Researcher: The target is the flagellar rod protein FlaI from Vibrio sp. 10N.286.49.B3: MDELNQLRDLDHQLMTKLHQSEINSEEISVLVDTREQRLNSILSKLAQDPSLKSCPQWHEAVVRTKTLLELMESETQRAGQALVKYRHGNKSVQQYKKFL

The starting binder is an antibody Fv: VH: EVQLLESGPELVRLGASVKVSCKASGYTFTDGSIYWVKQSHGKSLEWIGYINVGKGKISYNQKFKGKATLTVDKSSSTAFMHLNSLTSEDSAVYYCARKLYDSDSGEEDYYWGQGTSVTVSS VL: DIVMTQAAPSVPVTPGESVSISCRSSKSFSLSLGLTLLYWFLQRPGQSPQLLIYRTSNRASGVPDRFSGSGSGTAFTLRISKVEAEDVGVYYCMQSLLDPATFGGGTKLDVK

This is the structural model for those sequences.
Amino acid sequence: MDELNQLRDLDHQLMTKLHQSEINSEEISVLVDTREQRLNSILSKLAQDPSLKSCPQWHEAVVRTKTLLELMESETQRAGQALVKYRHGNKSVQQYKKFL
Amino acid sequence: EVQLLESGPELVRLGASVKVSCKASGYTFTDGSIYWVKQSHGKSLEWIGYINVGKGKISYNQKFKGKATLTVDKSSSTAFMHLNSLTSEDSAVYYCARKLYDSDSGEEDYYWGQGTSVTVSS
Amino acid sequence: DIVMTQAAPSVPVTPGESVSISCRSSKSFSLSLGLTLLYWFLQRPGQSPQLLIYRTSNRASGVPDRFSGSGSGTAFTLRISKVEAEDVGVYYCMQSLLDPATFGGGTKLDVK
Repeated sequence: MDELNQLRDLDHQLMTKLHQSEINSEEISVLVDTREQRLNSILSKLAQDPSLKSCPQWHEAVVRTKTLLELMESETQRAGQALVKYRHGNKSVQQYKKFL
Repeated sequence: EVQLLESGPELVRLGASVKVSCKASGYTFTDGSIYWVKQSHGKSLEWIGYINVGKGKISYNQKFKGKATLTVDKSSSTAFMHLNSLTSEDSAVYYCARKLYDSDSGEEDYYWGQGTSVTVSS
Repeated sequence: DIVMTQAAPSVPVTPGESVSISCRSSKSFSLSLGLTLLYWFLQRPGQSPQLLIYRTSNRASGVPDRFSGSGSGTAFTLRISKVEAEDVGVYYCMQSLLDPATFGGGTKLDVK
């Protein structure tokens, strides 16, 4: 519950920054890195308690993520390397997992 | 080695009840959850629900609320699923399963029982 | 409930060939680009299911590297290169991001 509220607050900050006329790529990079850390913590808690998926905040996070990913894709040019790394970082992690 | 051993096949009459057991071995039974899954003939798999053994927390798929009741006996390391008011639609193979998650590596796996056939006859 | 659709109920294959099995979800969802909680299971004849792929593209322990998973959005694929006779069985996709977790209808791999 608390982890999902922290993710929501983080995601609102990220959306706010992405809607600004001038995007600070260092701010985006920090928020993206923090988001990944919170997701890792959420996965660990989900493994301990699968009922986390039953709360409304879980569904809200899934819906919000779709919006966030679409916004990140549309704003890649303005946000520079931070959004490119986030989009391709997931692919890079997948490729490294295949190698490992 | 982790093993889940289910009880044998059941032939039961319409309107009766049945209790399927799932005996766990090869790990600390209170470390995690036991999931239950239904596989009807010619159909796919459906999650029924789970019971977290250590915390005693139970969650059901809405479709199975009122039909299935999940319990555990910690002293015998055995999980149970009770099905009531049986109809022909309850005829299926029922599995218990345990999900593994390694928090260091992020690796996942599932260990499954061998399945229990339940046949509801008129 | 999220509906998982495997359009092909069966796929014939000759040993040594490669095959792809498709799975489609009724809506797109994730917690990040690579966090979709999409799983692939194999059920060999007379056996319980076994996990092949977790979280879209990660092989479970002991699964040969001829099995690979991919996909995003609503479309996911399990690929089996150089199919072997032991690969016979029914392949199921499953999503577990939104409760209740739901399985596809299964695709039987018919190895000659």

Where do they meet?

Modeller: On a largely helical surface, from Arg35 to Leu69. Every structure and outcome here is computed, with nothing measured. Target residues have no prefix, while H: and L: mark the heavy and light chains, each numbered sequentially.

CDR-H2 meets Gln48, Pro50 and Ser51, and CDR-H3 rests on Ser44 and Ala47. The light chain covers a hydrophobic patch of Leu39, Leu43, Trp58 and Val62, and L:Asp99 forms a salt bridge with Lys53. Each round is compared with the parent sequence, the best design so far.

Researcher: What does H:p.Lys55Asn + L:p.Leu33Ser + L:p.Ser96Trp + L:p.Leu97Glu do?

Modeller: H:Lys55 has no stable contact, L:Leu33 grazes Leu69, and the L:Ser96 backbone hydrogen-bonds to Lys53. L:Leu97 lies against Trp58 and Val62, with a backbone bond to Trp58. The variant ranks far worse and cannot be placed reliably. Charge on the hydrophobic patch is a plausible cause, though no edit is isolated.

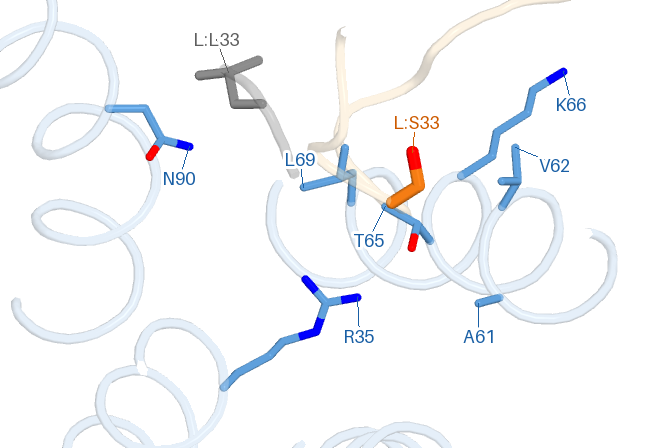
L:p.Leu33Ser is shown near Thr65, Lys66 and Leu69, with the old side chain gray, the new one orange and target residues blue. The close-ups each come from a single predicted structure, whose polar contacts are dashed; some don't hold up in repeat predictions, and the text doesn't count them.

Researcher: And H:p.Tyr35Phe + L:p.Ser28Tyr + L:p.Phe29Arg + L:p.Leu35Trp?

Modeller: The first three original residues brush Pro50, Lys66 and Val62 respectively, while L:Leu35 sits against Leu39 and Leu43. Predicted binding is far weaker, with no dependable pose. Tryptophan may crowd the patch, or arginine may unsettle CDR-L1.

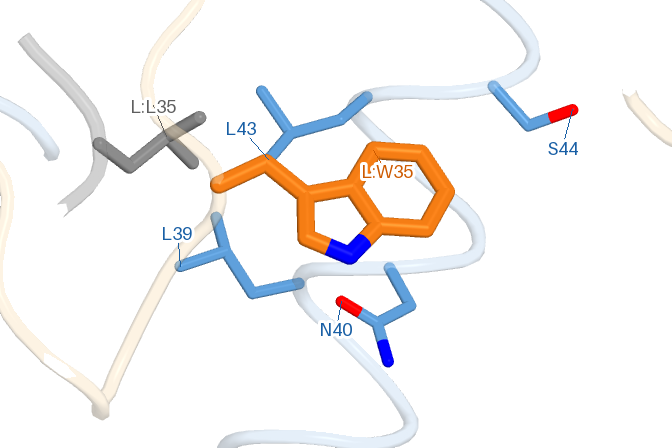
L:p.Leu35Trp is shown with Leu39, Asn40, Leu43 and Ser44.

Researcher: What about L:p.Ser30Val + L:p.Asn58Asp?

Modeller: L:Ser30 in CDR-L1 skims Val62, Thr65 and Leu69, and L:Asn58 in CDR-L2 has no lasting partner. The pair ranks far worse. Its placement is uncertain, and such faint original contacts do not explain the drop.

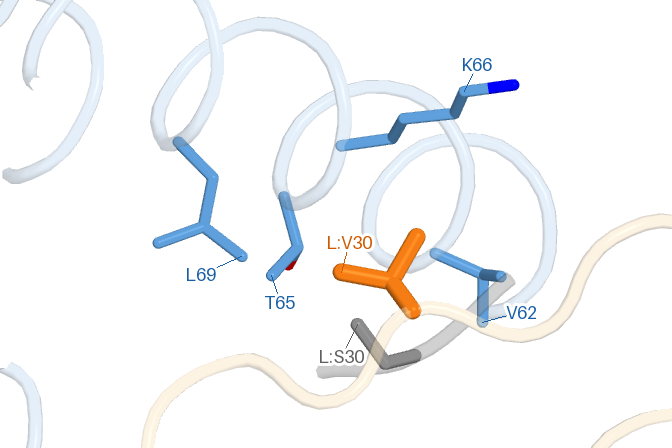
L:p.Ser30Val is shown with Val62, Thr65, Lys66 and Leu69.

Researcher: How does L:p.Leu31Ile + L:p.Leu33Pro fare?

Modeller: In CDR-L1, L:Leu31 lies against Leu39 and Trp58 and bonds to Arg35 through its backbone, while L:Leu33 grazes Leu69. This ranks worse. Yet isoleucine keeps those contacts and adds Ala61, Val62 and a backbone bond to Thr65. Proline rests on Leu69, and H:Ser33 gains a bond to the Gln48 backbone. Branching near the backbone or proline's rigidity might strain the loop despite the extra contacts.

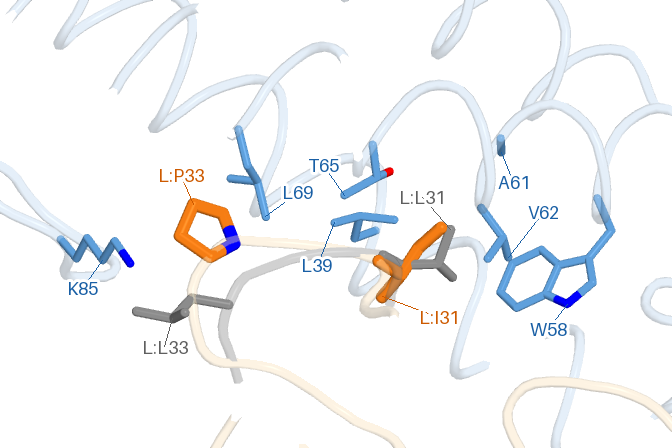
L:p.Leu31Ile + L:p.Leu33Pro is shown with Leu39, Trp58, Val62 and Leu69.

Researcher: And L:p.Leu31Tyr alone?

Modeller: It replaces the same leucine at Arg35, Leu39 and Trp58, and is predicted to bind more weakly. The binder shifts, putting tyrosine on Leu69. The heavy chain gains contacts with Asn40, Ala47 and Gln48, but L:Asp99 loses its salt bridge to Lys53. The ring probably fits poorly where leucine sits.

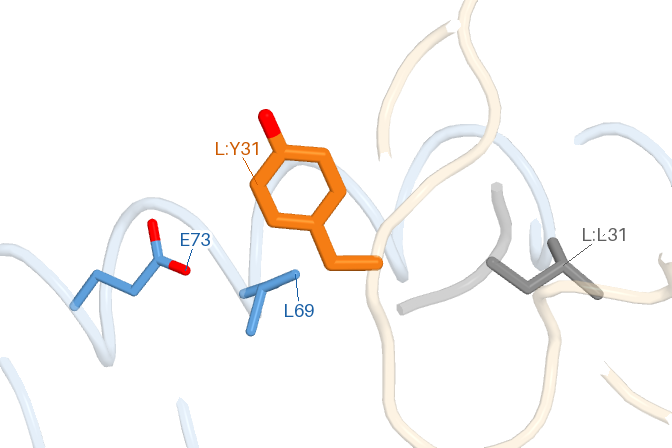
L:p.Leu31Tyr is shown with Leu69 and Glu73.

Researcher: What happens with H:p.Lys99Leu + H:p.Gly106His?

Modeller: Neither original CDR-H3 residue contacts the target consistently. The variant ranks better and becomes the parent sequence. Leucine now meets Ala47, while histidine lies against Asn40 and hydrogen-bonds to it. A nonpolar side chain suits alanine's methyl and a polar ring suits an amide, so either edit could contribute.

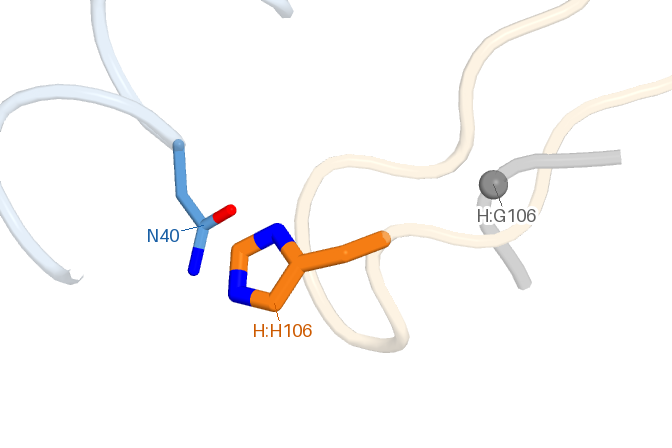
H:p.Gly106His is shown with Asn40.

Researcher: How about H:p.Gly32Ser + H:p.Tyr50Lys + H:p.Tyr101His + L:p.Leu33Ile?

Modeller: H:Gly32 brushes Gln48. H:Tyr50 covers Pro50 and bonds to the Ser51 backbone, and H:Tyr101 covers Leu43, Ser44 and Ala47 and bonds to the Asn40 backbone. L:Leu33 here meets Leu69 and Met72. The result ranks far worse, without a trustworthy pose. Losing both tyrosines' broad packing surfaces is a likely cause, though the other edits may matter.

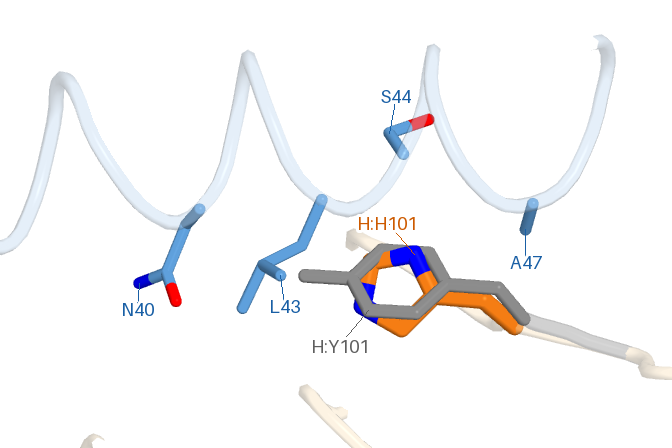
H:p.Tyr101His is shown with Asn40, Leu43, Ser44 and Ala47.

Researcher: What does H:p.Asn52Val do?

Modeller: H:Asn52 in CDR-H2 hydrogen-bonds to the Gln48 backbone. The variant is predicted to bind more tightly and is carried forward. Valine trades that bond for packing against Asp49. It may fill the space without the cost of stripping water from an amide.

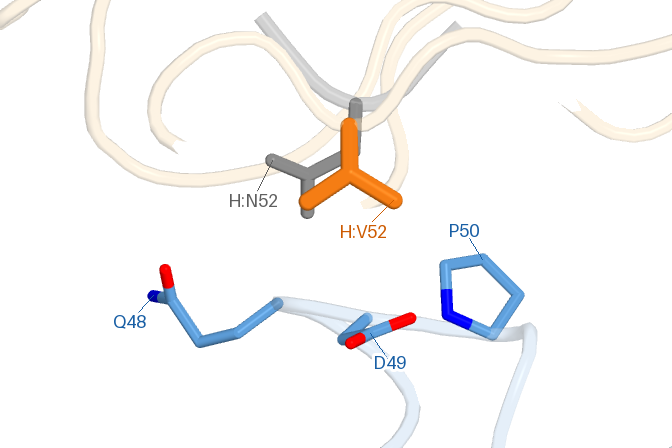
H:p.Asn52Val is shown with Gln48, Asp49 and Pro50.

Researcher: And L:p.Arg55Tyr?

Modeller: L:Arg55 in CDR-L2 leans on Leu43. The edit ranks worse. Tyrosine still reaches Leu43, but H:Ser33 loses its bond to the Gln48 backbone, suggesting that the rigid ring disturbs the fit elsewhere.

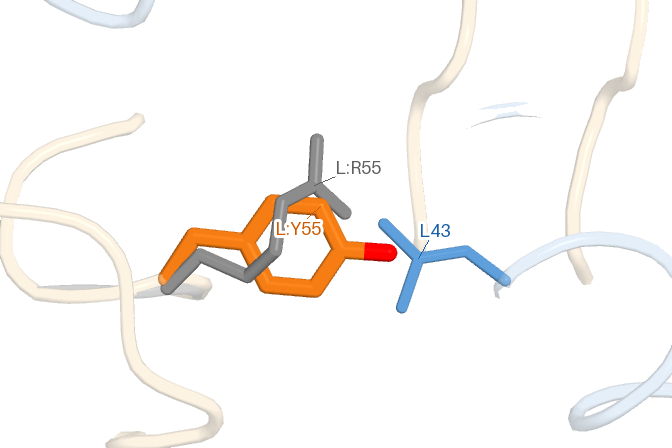
L:p.Arg55Tyr is shown with Leu43.

Researcher: What of H:p.Asp31His + H:p.Val52Glu + H:p.Tyr101Asp + L:p.Leu33Val?

Modeller: H:Asp31 grazes Gln48, H:Val52 meets Asp49, H:Tyr101 spans Asn40, Leu43, Ser44 and Ala47, and L:Leu33 touches Leu69 and Met72. Modelled binding is far weaker. Histidine still grazes Gln48, but H:Asp101 keeps only Ala47 and L:Val33 only Leu69, although L:Phe29 gains Val62. H:Glu52 sits against Asp49, whose salt bridge with H:Lys55 disappears. Charge repulsion and reduced packing may both contribute.

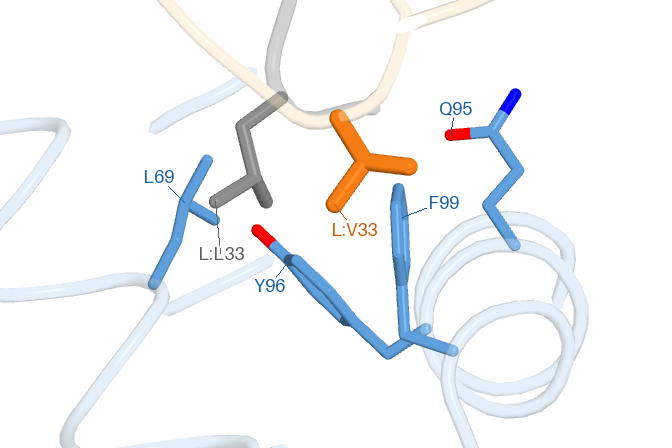
L:p.Leu33Val is shown with Leu69, Gln95, Tyr96 and Phe99.

Researcher: And H:p.Ser103Asp + L:p.Leu35Met + L:p.Thr36Ser + L:p.Ala101Asp?

Modeller: H:Ser103 skims Ser44, L:Leu35 rests on Leu39, and the other two have no regular partner. This ranks better, giving a new parent sequence. H:Asp103 hydrogen-bonds to Ser44, while Lys53 gains a salt bridge from L:Asp101 and a hydrogen bond from L:Ser96. Methionine only brushes Leu39, and L:Ser36 stays unengaged. The polar additions seem the likeliest explanation, but the credit cannot be divided.

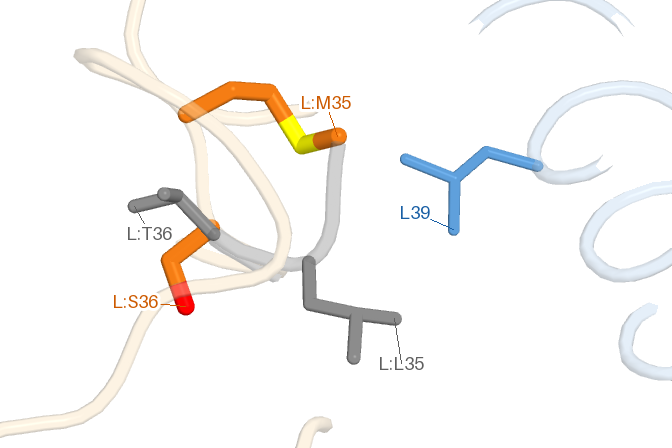
L:p.Leu35Met + L:p.Thr36Ser is shown with Leu39.

Researcher: What does L:p.Leu33Pro do by itself?

Modeller: L:Leu33 now only grazes Leu69. The ranking hardly moves, so the parent sequence stays. Proline settles on Leu69 while L:Leu31 loses Trp58, possibly an even trade. This hints that isoleucine causes the earlier pair's decline, though the background differs.

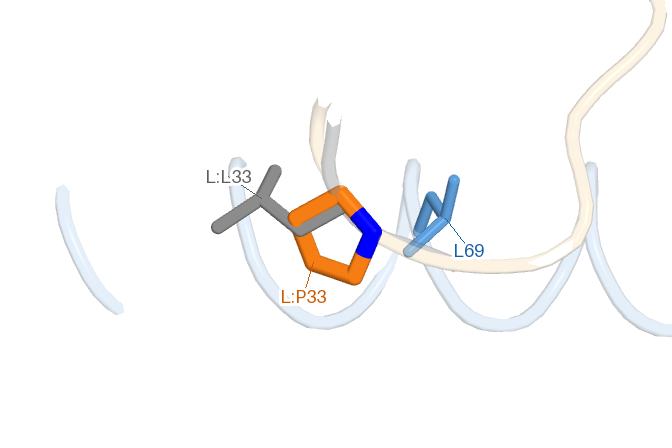
L:p.Leu33Pro is shown with Leu69.

Researcher: How does H:p.Thr28Asn + H:p.Tyr101Phe compare?

Modeller: H:Thr28 in CDR-H1 has no stable contact, while H:Tyr101 bonds to the Asn40 backbone and covers Leu43, Ser44 and Ala47. The pair ranks about level and is not kept. Asparagine finds no partner, and phenylalanine lies against Asn40, Leu43 and Ser44, apparently an adequate substitute.

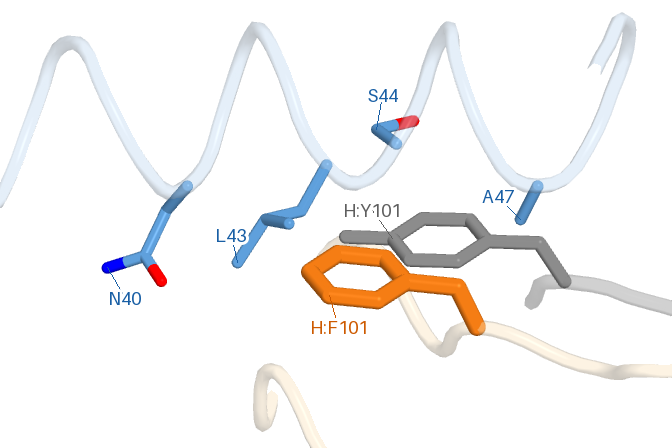
H:p.Tyr101Phe is shown with Asn40, Leu43, Ser44 and Ala47.

Researcher: And H:p.Tyr101Phe alone?

Modeller: It removes the hydroxyl from the tyrosine that bonds to Asn40. Predicted binding is about the same, and tyrosine stays. Phenylalanine again covers Asn40, Leu43 and Ser44, suggesting that the ring matters more than the hydrogen bond.

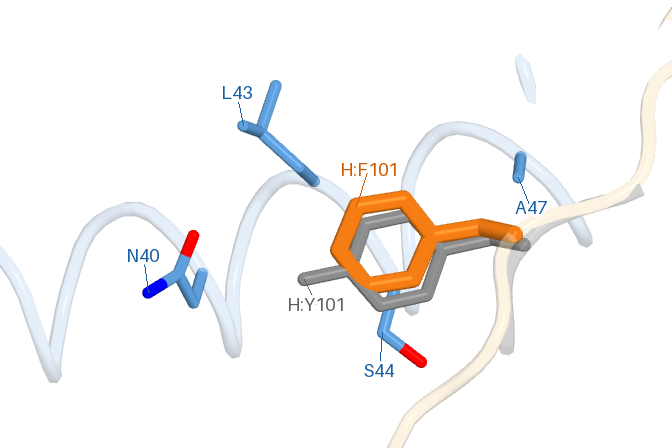
H:p.Tyr101Phe is shown beside Asn40, Leu43, Ser44 and Ala47.

Researcher: What about H:p.Tyr101Phe + H:p.Ser105Thr?

Modeller: Besides that tyrosine on the Asn40 to Ala47 stretch, this changes H:Ser105, which lacks a consistent contact. It ranks roughly even and is not carried forward. Phenylalanine packs as before, and threonine remains unengaged, probably leaving its extra methyl little to do.

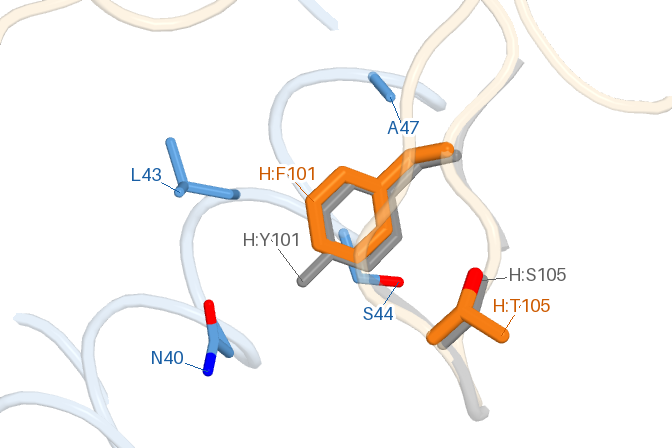
H:p.Tyr101Phe + H:p.Ser105Thr is shown with Asn40, Leu43, Ser44 and Ala47.

Researcher: And H:p.Thr28Asn + L:p.Leu33Pro?

Modeller: H:Thr28 has no regular partner, and L:Leu33 skims Leu69. The ranking is essentially unchanged, and the parent sequence stands. Proline rests on Leu69 and asparagine adds no contact, consistent with both being tolerated.

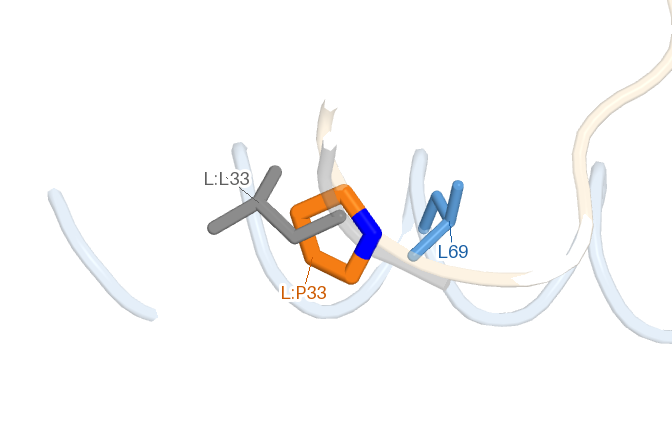
L:p.Leu33Pro is shown beside Leu69.

Researcher: What comes of H:p.Asp103Tyr + H:p.His106Ile + L:p.Leu31Tyr + L:p.Leu33Phe?

Modeller: H:Asp103 bonds to Ser44, H:His106 lies against Asn40, L:Leu31 engages Arg35 and Trp58, and L:Leu33 grazes Leu69. The variant is predicted to bind more weakly. H:Tyr103 swaps the Ser44 bond for packing against Asn40 and Ser41, and H:Ile106 keeps Asn40. L:Phe33 reaches Arg35, Thr65, Leu68, Met72 and Tyr96. However, L:Tyr31 disengages and L:Leu97 loses its packing against Trp58, even as L:Met35 gains it. The new contacts may not repay the displaced ones.

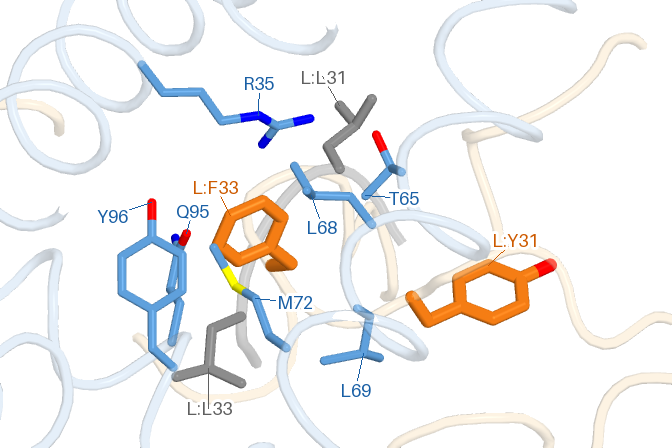
L:p.Leu31Tyr + L:p.Leu33Phe is shown with Arg35, Thr65, Leu68, Met72 and Tyr96.

Researcher: And L:p.Leu98Tyr?

Modeller: L:Leu98 in CDR-L3 lightly touches Trp58, His59 and Val62. The edit ranks about the same and is not adopted. Tyrosine presses against Val62 while L:Asp99 loses its packing and salt bridge with Lys53, so the effects may cancel.

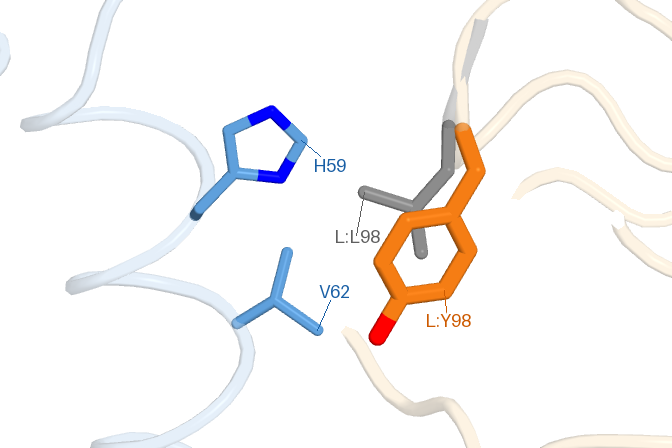
L:p.Leu98Tyr is shown with His59 and Val62.

Researcher: Which design is best overall?

Modeller: The one carrying H:p.Asn52Val + H:p.Lys99Leu + H:p.Ser103Asp + H:p.Gly106His + L:p.Leu35Met + L:p.Thr36Ser + L:p.Ala101Asp. It ranks far better than the start, and its interface is predicted with confidence. Its sequence is: VH: EVQLLESGPELVRLGASVKVSCKASGYTFTDGSIYWVKQSHGKSLEWIGYIVVGKGKISYNQKFKGKATLTVDKSSSTAFMHLNSLTSEDSAVYYCARLLYDDDSHEEDYYWGQGTSVTVSS VL: DIVMTQAAPSVPVTPGESVSISCRSSKSFSLSLGMSLLYWFLQRPGQSPQLLIYRTSNRASGVPDRFSGSGSGTAFTLRISKVEAEDVGVYYCMQSLLDPDTFGGGTKLDVK

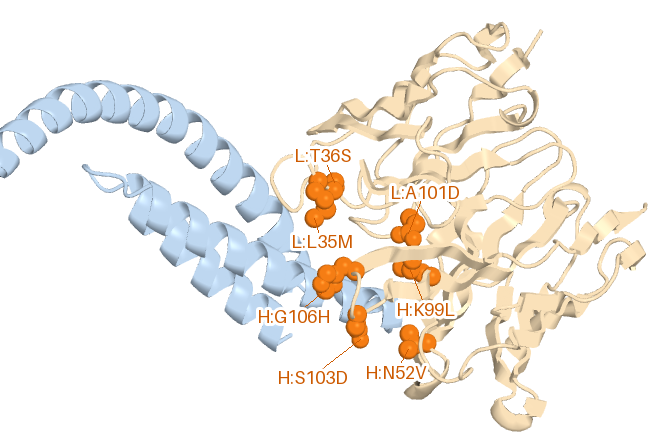
The whole final complex is shown with the target pale blue, the binder pale orange and side chains that differ from the start as orange spheres.

Researcher: What does this target want from a binder?

Modeller: The predictions favor nonpolar packing bordered by matched polar groups. On the light chain, that means L:Leu31, L:Leu37 and L:Leu97 around Trp58, a flexible L:Arg55 on Leu43, and L:Ser96 with the acidic L:Asp99 and L:Asp101 around Lys53.

On the heavy chain, they favor H:Tyr35 and H:Tyr50 on Pro50, and tyrosine or phenylalanine at H:101 over Leu43 and Ser44. Compact H:Val52 beside Asp49 is the only gain isolated by a single edit, with H:Lys55 supplying the opposite charge to Asp49. H:Leu99 on Ala47, H:Asp103 at Ser44 and H:His106 at Asn40 are, like L:Asp101, supported only in combination.

The predictions disfavor tyrosine at L:31 or L:55. Combined edits also caution against charge on the Trp58 patch, an acid beside Asp49, and smaller polar residues at H:101. Extra contacts toward Leu69 bring no predicted gain in themselves.